Side-chain changes in a minibinder against an IS110 family transposase

The target is an IS110 family transposase from Rhodobacterales, possibly a single domain of it.

Target sequence: MNTVSPERVIGIDVSRDWLDIHCLPGGERFRLPNAPEGHAQAVTMARRQGALVCFEATGGQEWRLWAALDAAEIVTRQLPPAQIKAFAASRGTRAKTDRIDAELIARFMVFRPDAGRSHPAGKVRGLRA

Starting binder sequence: SLLDDVLYIIRLIRIIIDRLIDELDKNPDDKSPAAKFKYSTIGKLAIIVYFLKKIAKKLEEEEEQ

In silico complex, binder last:
Amino acid sequence: MNTVSPERVIGIDVSRDWLDIHCLPGGERFRLPNAPEGHAQAVTMARRQGALVCFEATGGQEWRLWAALDAAEIVTRQLPPAQIKAFAASRGTRAKTDRIDAELIARFMVFRPDAGRSHPAGKVRGLRA
Amino acid sequence: SLLDDVLYIIRLIRIIIDRLIDELDKNPDDKSPAAKFKYSTIGKLAIIVYFLKKIAKKLEEEEEQ
Repeated sequence: MNTVSPERVIGIDVSRDWLDIHCLPGGERFRLPNAPEGHAQAVTMARRQGALVCFEATGGQEWRLWAALDAAEIVTRQLPPAQIKAFAASRGTRAKTDRIDAELIARFMVFRPDAGRSHPAGKVRGLRA
Repeated sequence: SLLDDVLYIIRLIRIIIDRLIDELDKNPDDKSPAAKFKYSTIGKLAIIVYFLKKIAKKLEEEEEQ
């Protein structure tokens, strides 16, 4: 049995006001509000596609998105920014800026399927699917 | 027990979330006020689940002592 990269991945670049979304393999891009409505839209998108959701572990603006994904039991990964930047460097795609964006997040997840912390991190009796 | 009650509430909320998602998936392009309300409701219920899970975890730790 082989370990397989996720078939469908949604990379999310989380900012104060926005979720910038990149879907693989199709390459679709969206911008949603970083608010309950946008979080729920990301959840329905992930559920419909059967996609793994990934975003940077930045320590602040992503926690409500995390809560929505967790409540809906969407498979998620919080990815380490330093490794994403190293991945970008290894591809030779150094642009005028070294910003980590949603596409880079998604492609890193495909490249390193074991990267990051899995959801759910918490353990409460009777809440597992 | 109080823990069992909290876990039961979480299960009920997750059933509601799943139903709302299923309804929205029937009409993915629906932009009506009713659809927007459903999206907003899912997001708010998810936050409630998040805090309930924190409460459940604390109750579980107390029972283990």

All structures and binding outcomes here are computed predictions, with no affinity measurements behind them.

The first step, R14E, is predicted to be very harmful. In the starting design, Arg14 on the binder's first helix forms a salt bridge with target Glu73 and a hydrogen bond to the backbone of target Ala71. With glutamate, no reliable bound arrangement emerges, probably because an attraction to Glu73 becomes a repulsion. The starting design remains the current lead.

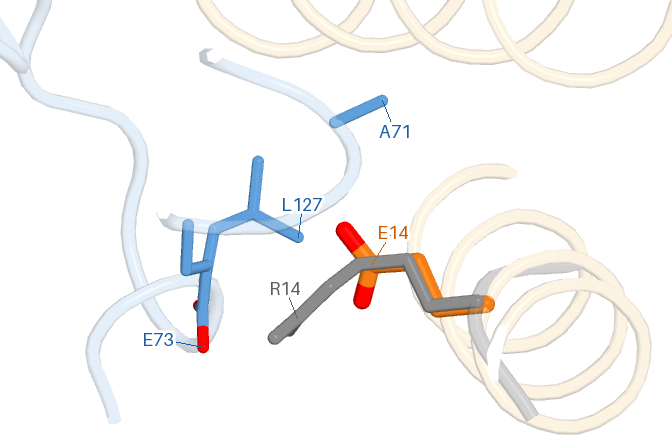
R14E overlaid on the earlier pose near target Ala71, Glu73 and Leu127, with the old side chain gray, the new one orange and target residues blue. Here and below, any dashes link polar atoms that lie close in one sampled model; the description keeps to bonds found in a majority of the models.

Y39I/A46L/K57L, all on the second helix, outperforms the start in silico and becomes the current lead. Ala46 touched only target Ala68, whereas leucine also reaches Val43, Ala71 and Ala72. Leu57 rests against target Val124, which lysine only grazed. Ile39 keeps target Glu37 and Gln41 but gives up Ala40 and Thr44. Added nonpolar packing plausibly explains the gain, though no single mutation can be credited.

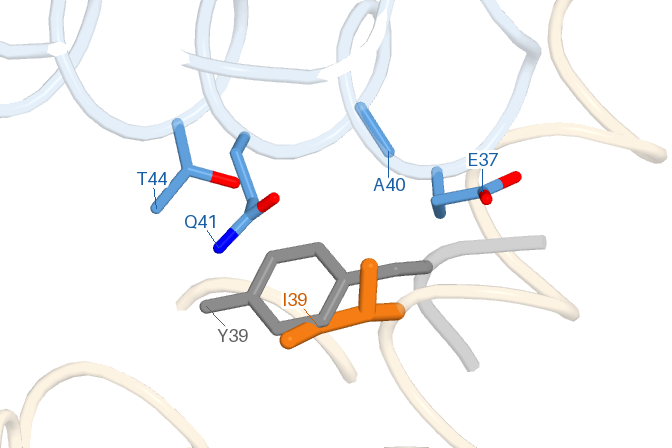
Y39I beside target Glu37, Ala40, Gln41 and Thr44.

The next step, I21L, is predicted to be helpful and is carried forward. Isoleucine at this first-helix position hardly meets target Val43, Thr44 and Arg47, while leucine packs against all three. Branching farther from the backbone may give it a better reach. Binder Asp22 also takes over from Asp18 as the salt-bridge partner of Arg47.

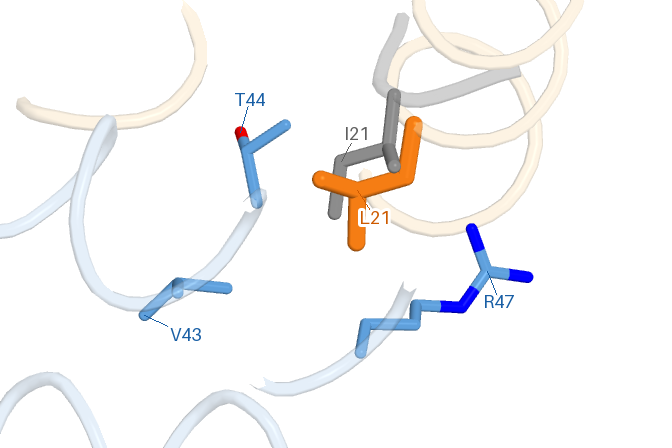
I21L among target Val43, Thr44 and Arg47.

D18K underperforms badly in silico. Binder Asp18 only brushes target Arg47, and lysine finds no stable partner, while packing is lost at binder Leu21, Ile39 and Leu46. A positive charge near Arg47 may disturb the wider interface.

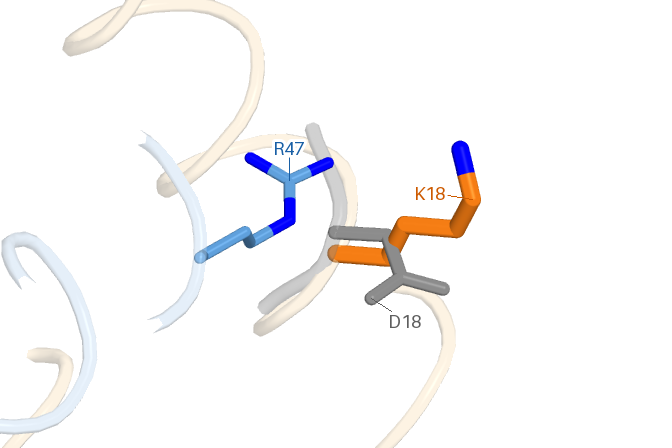
D18K near target Arg47.

R14K/L21V/E64R is predicted to be harmful. Binder Lys14 preserves the salt bridge to target Glu73, but the shorter Val21 retains only target Thr44, losing Val43 and Arg47. Near the binder's C-terminus, Arg64 replaces a salt bridge to target Arg125 with a pairing of like charges. Either the lost packing or the repulsion could be responsible.

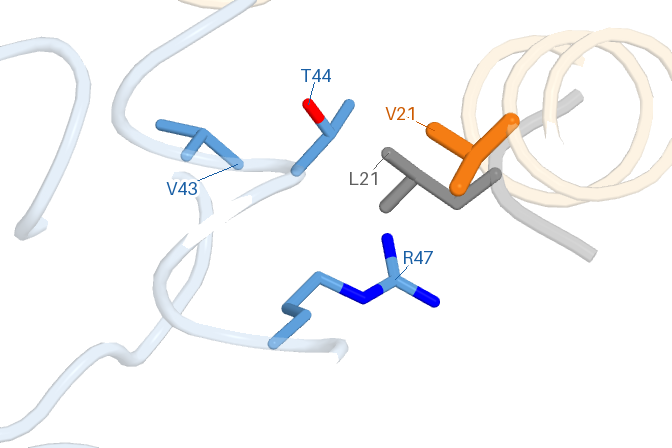
L21V beside target Val43, Thr44 and Arg47.

L21I/A56S/E60W also falls behind the current lead in silico. Ile21 loses target Val43, and Ser56, like the alanine before it, makes little contact. The larger change is on the second helix, where Glu60 hydrogen-bonds to the backbone of target Arg125 and Gly126. Tryptophan only skims this loop, and binder Leu7, Ile10 and Arg11 lose contacts with it too. This suggests that Glu60 helps hold the loop in place.

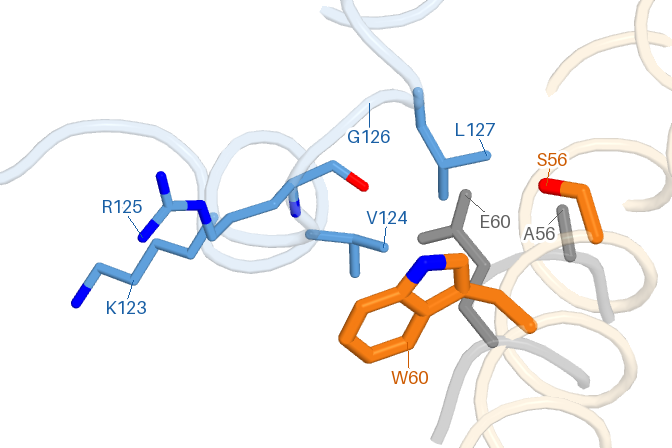
E60W and A56S along target residues Lys123 to Leu127.

I39Y is predicted to be helpful and gives a new current lead. The restored tyrosine adds target Ala40 to the contacts with Glu37 and Gln41, its broad ring presumably covering this helix better. Binder Lys36 and Lys44 gain contacts, although Leu21 loses target Val43 and Thr44. In hindsight, the earlier triple mutation probably owed its gain to A46L, K57L or both.

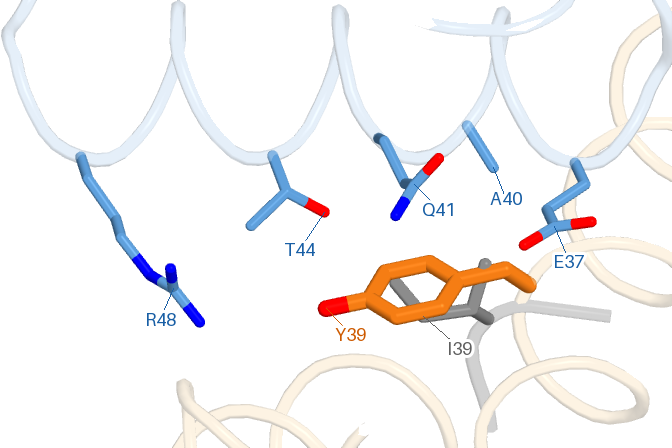
I39Y with target Glu37, Ala40, Gln41, Thr44 and Arg48.

With D25N/V49A/K53D, the design underperforms severely in silico. In the current lead, binder Asp25 pairs with target Arg48, Val49 packs against target Ala71, and Lys53 pairs with target Asp70. The variant has no dependable pose. Neutralizing one charge, reversing another and trimming a nonpolar contact could each contribute.

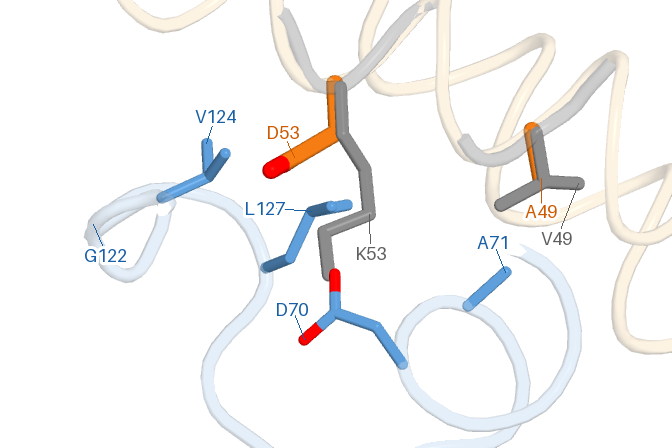
K53D and V49A overlaid on the earlier pose near target Asp70, Ala71, Gly122, Val124 and Leu127.

D18K, now made with Tyr39 in place, is again predicted to be very harmful. Binder Asp18 still has only marginal contact with target Arg47, yet lysine leaves the complex without a convincing arrangement. The repeated result points to an electrostatic effect that direct contacts understate.

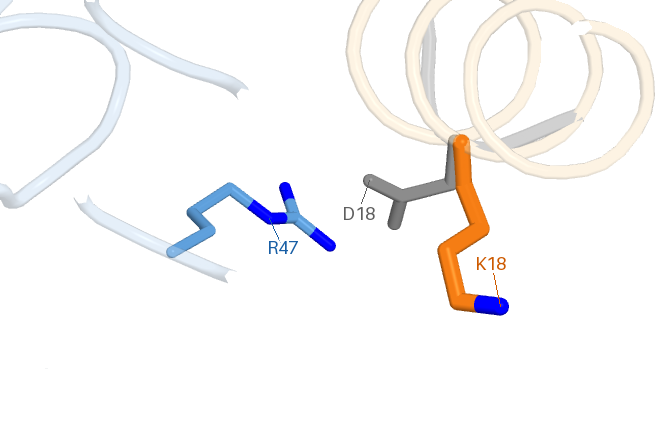
D18K overlaid on the earlier pose near target Arg47.

L46S underperforms by a wide margin in silico. Binder Leu46 covers target Ala68, Ala71 and Ala72, while serine reaches only Ala68. A small polar group probably leaves this nonpolar patch underfilled, and new contacts along the first helix do not make up for it.

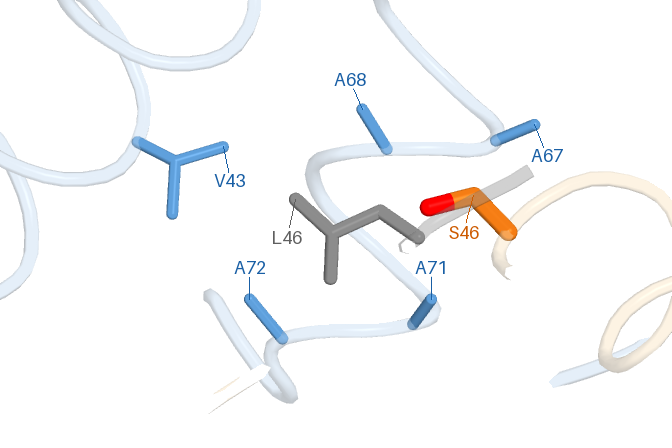
L46S facing target Val43, Ala67, Ala68, Ala71 and Ala72.

The mutation G43L is predicted to be strongly harmful. Binder Gly43, in the second helix, lies just within reach of target Pro36 and Ala40, and with leucine no trustworthy pose is found. The helices likely approach too closely here to admit a bulky side chain.

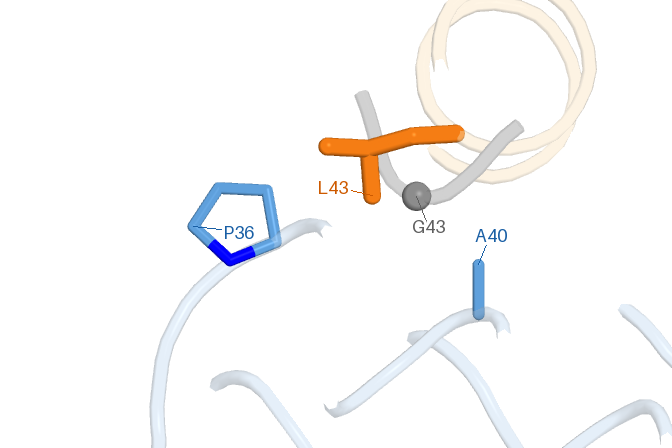
G43L beside target Pro36 and Ala40.

D25E/L46N/E60K underperforms in silico. Glu25 keeps the salt bridge to target Arg48 and adds a hydrogen bond to Thr44. Polar Asn46 loses target Ala72, and Lys60 touches target Leu127 but gives up the backbone hydrogen bonds to Arg125 and Gly126. The binder shifts, and its first helix again loses contacts with that loop, echoing the variant containing E60W.

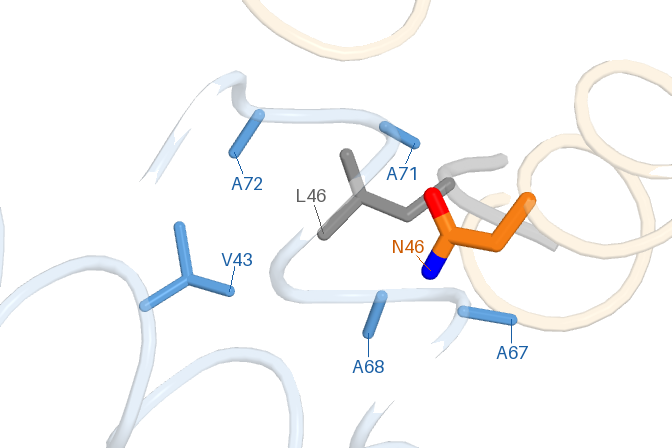
L46N facing target Val43, Ala67, Ala68, Ala71 and Ala72.

For D18Q/L46S/K53S, the prediction is harmful. Ser46 again touches only target Ala68, and Ser53 trades the salt bridge to target Asp70 for a contact with Ala121. Gln18, however, hydrogen-bonds to target Arg47 and the backbone of Ala72. Those bonds may explain why the setback is smaller than with L46S alone, although the effect of D18Q is not isolated.

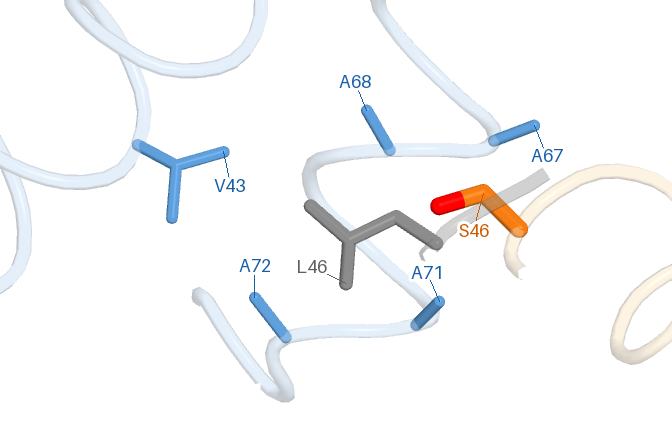
L46S, within the triple mutation, facing target Val43, Ala67, Ala68, Ala71 and Ala72.

D25Y/S40L/V49E is predicted to be very harmful. Tyr25 removes the charge that paired with target Arg48, Leu40 adds bulk where serine grazed target Pro36 and Glu37, and Glu49 puts a charge where valine met target Ala71. No credible pose results, so these possible causes cannot be separated.

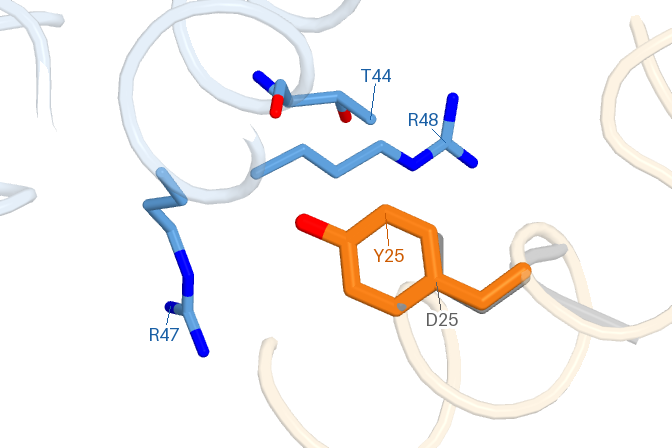
D25Y overlaid on the earlier pose near target Thr44, Arg47 and Arg48.

L24V/D25E/L46A trails the current lead by a long way in silico. Binder residue 24 makes little contact either way, and Glu25 moves its salt bridge from target Arg48 to Arg47. Ala46 retains only target Ala68. Given the result for L46S, lost bulk at position 46 is the likeliest cause.

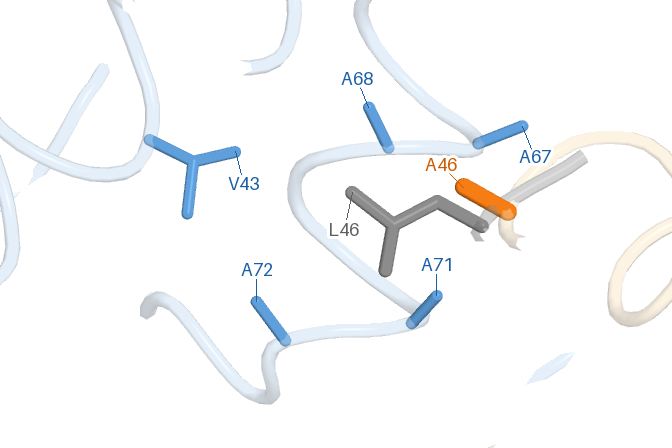
L46A facing target Val43, Ala67, Ala68, Ala71 and Ala72.

K44E is predicted to be harmless but brings no clear gain, so the current lead stands. Lysine and glutamate both lie against target Pro36. That contact presumably uses the side chain's carbon stem, making the charge at its tip unimportant.

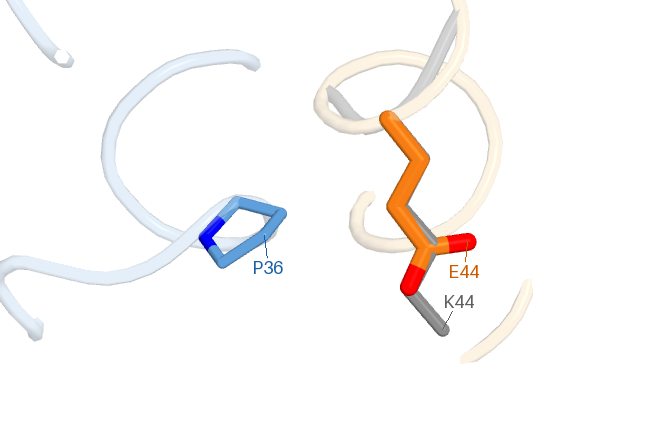
K44E beside target Pro36.

L46I underperforms sharply in silico. Leucine's packing on target Ala68, Ala71 and Ala72 gives way to a complex with no well-defined pose. The two residues share size and nonpolar character, so shape is the probable issue: isoleucine branches next to the backbone and may not fit this patch.

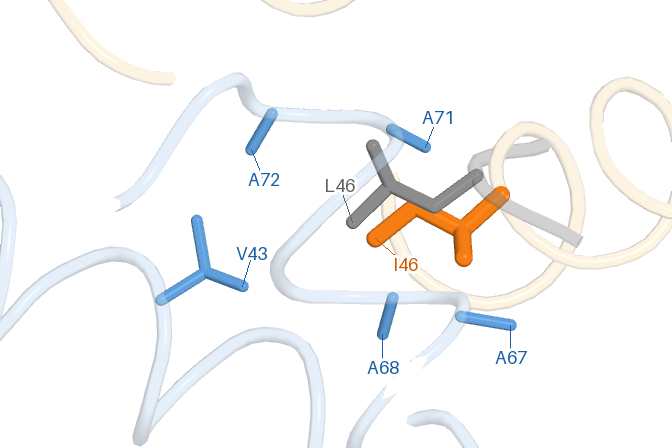
L46I with target Val43, Ala67, Ala68, Ala71 and Ala72.

K36N is predicted to be harmful. Both binder side chains touch target Glu37, so the local contacts do not explain the result. Losing a positive charge near that glutamate may matter, as may the distant contacts lost at binder Leu7, Arg11 and Tyr50.

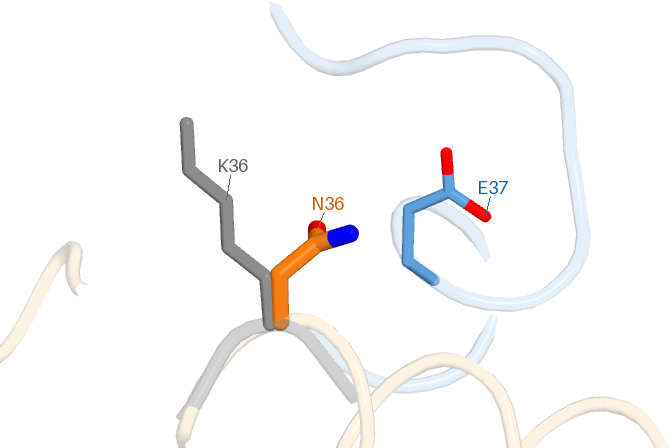
K36N beside target Glu37.

The best design overall is the lead established by I39Y. It differs from the start by I21L/A46L/K57L, far outperforms it in silico, and has a confidently predicted interface.

Final binder sequence: SLLDDVLYIIRLIRIIIDRLLDELDKNPDDKSPAAKFKYSTIGKLLIIVYFLKKIALKLEEEEEQ

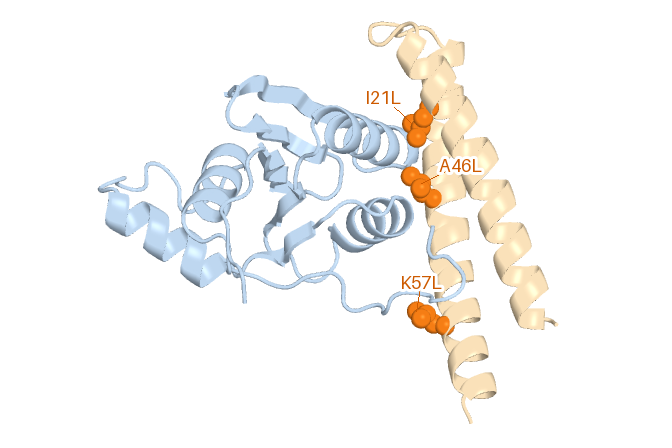
The whole final complex, with the target pale blue, the binder pale orange and side chains that differ from the start as orange spheres.

Against this target, the predictions favor a closely fitted nonpolar core ringed by complementary charges. At binder position 46 they favor leucine, covering target Ala68, Ala71 and Ala72, and every smaller, polar or differently branched replacement appears in a poorer design. Leucine is also preferred at 21, against target Arg47, and tyrosine at 39, across target Glu37, Ala40 and Gln41. Binder position 43 appears to need very little bulk. Binder Val49 and Leu57 supply further packing, though neither is tested alone.

Around this core, the predictions favor a positive residue at binder position 14 for target Glu73, and lysine at 36 near target Glu37. Evidence from combined mutations supports keeping binder Lys53 for target Asp70, Asp25 for Arg48, Glu64 for Arg125, and Glu60 for the backbone of Arg125 and Gly126. Binder position 44 tolerates either charge. The clearest things to avoid are a negative charge at 14, a positive charge at 18, a large side chain at 43 and the loss of leucine at 46.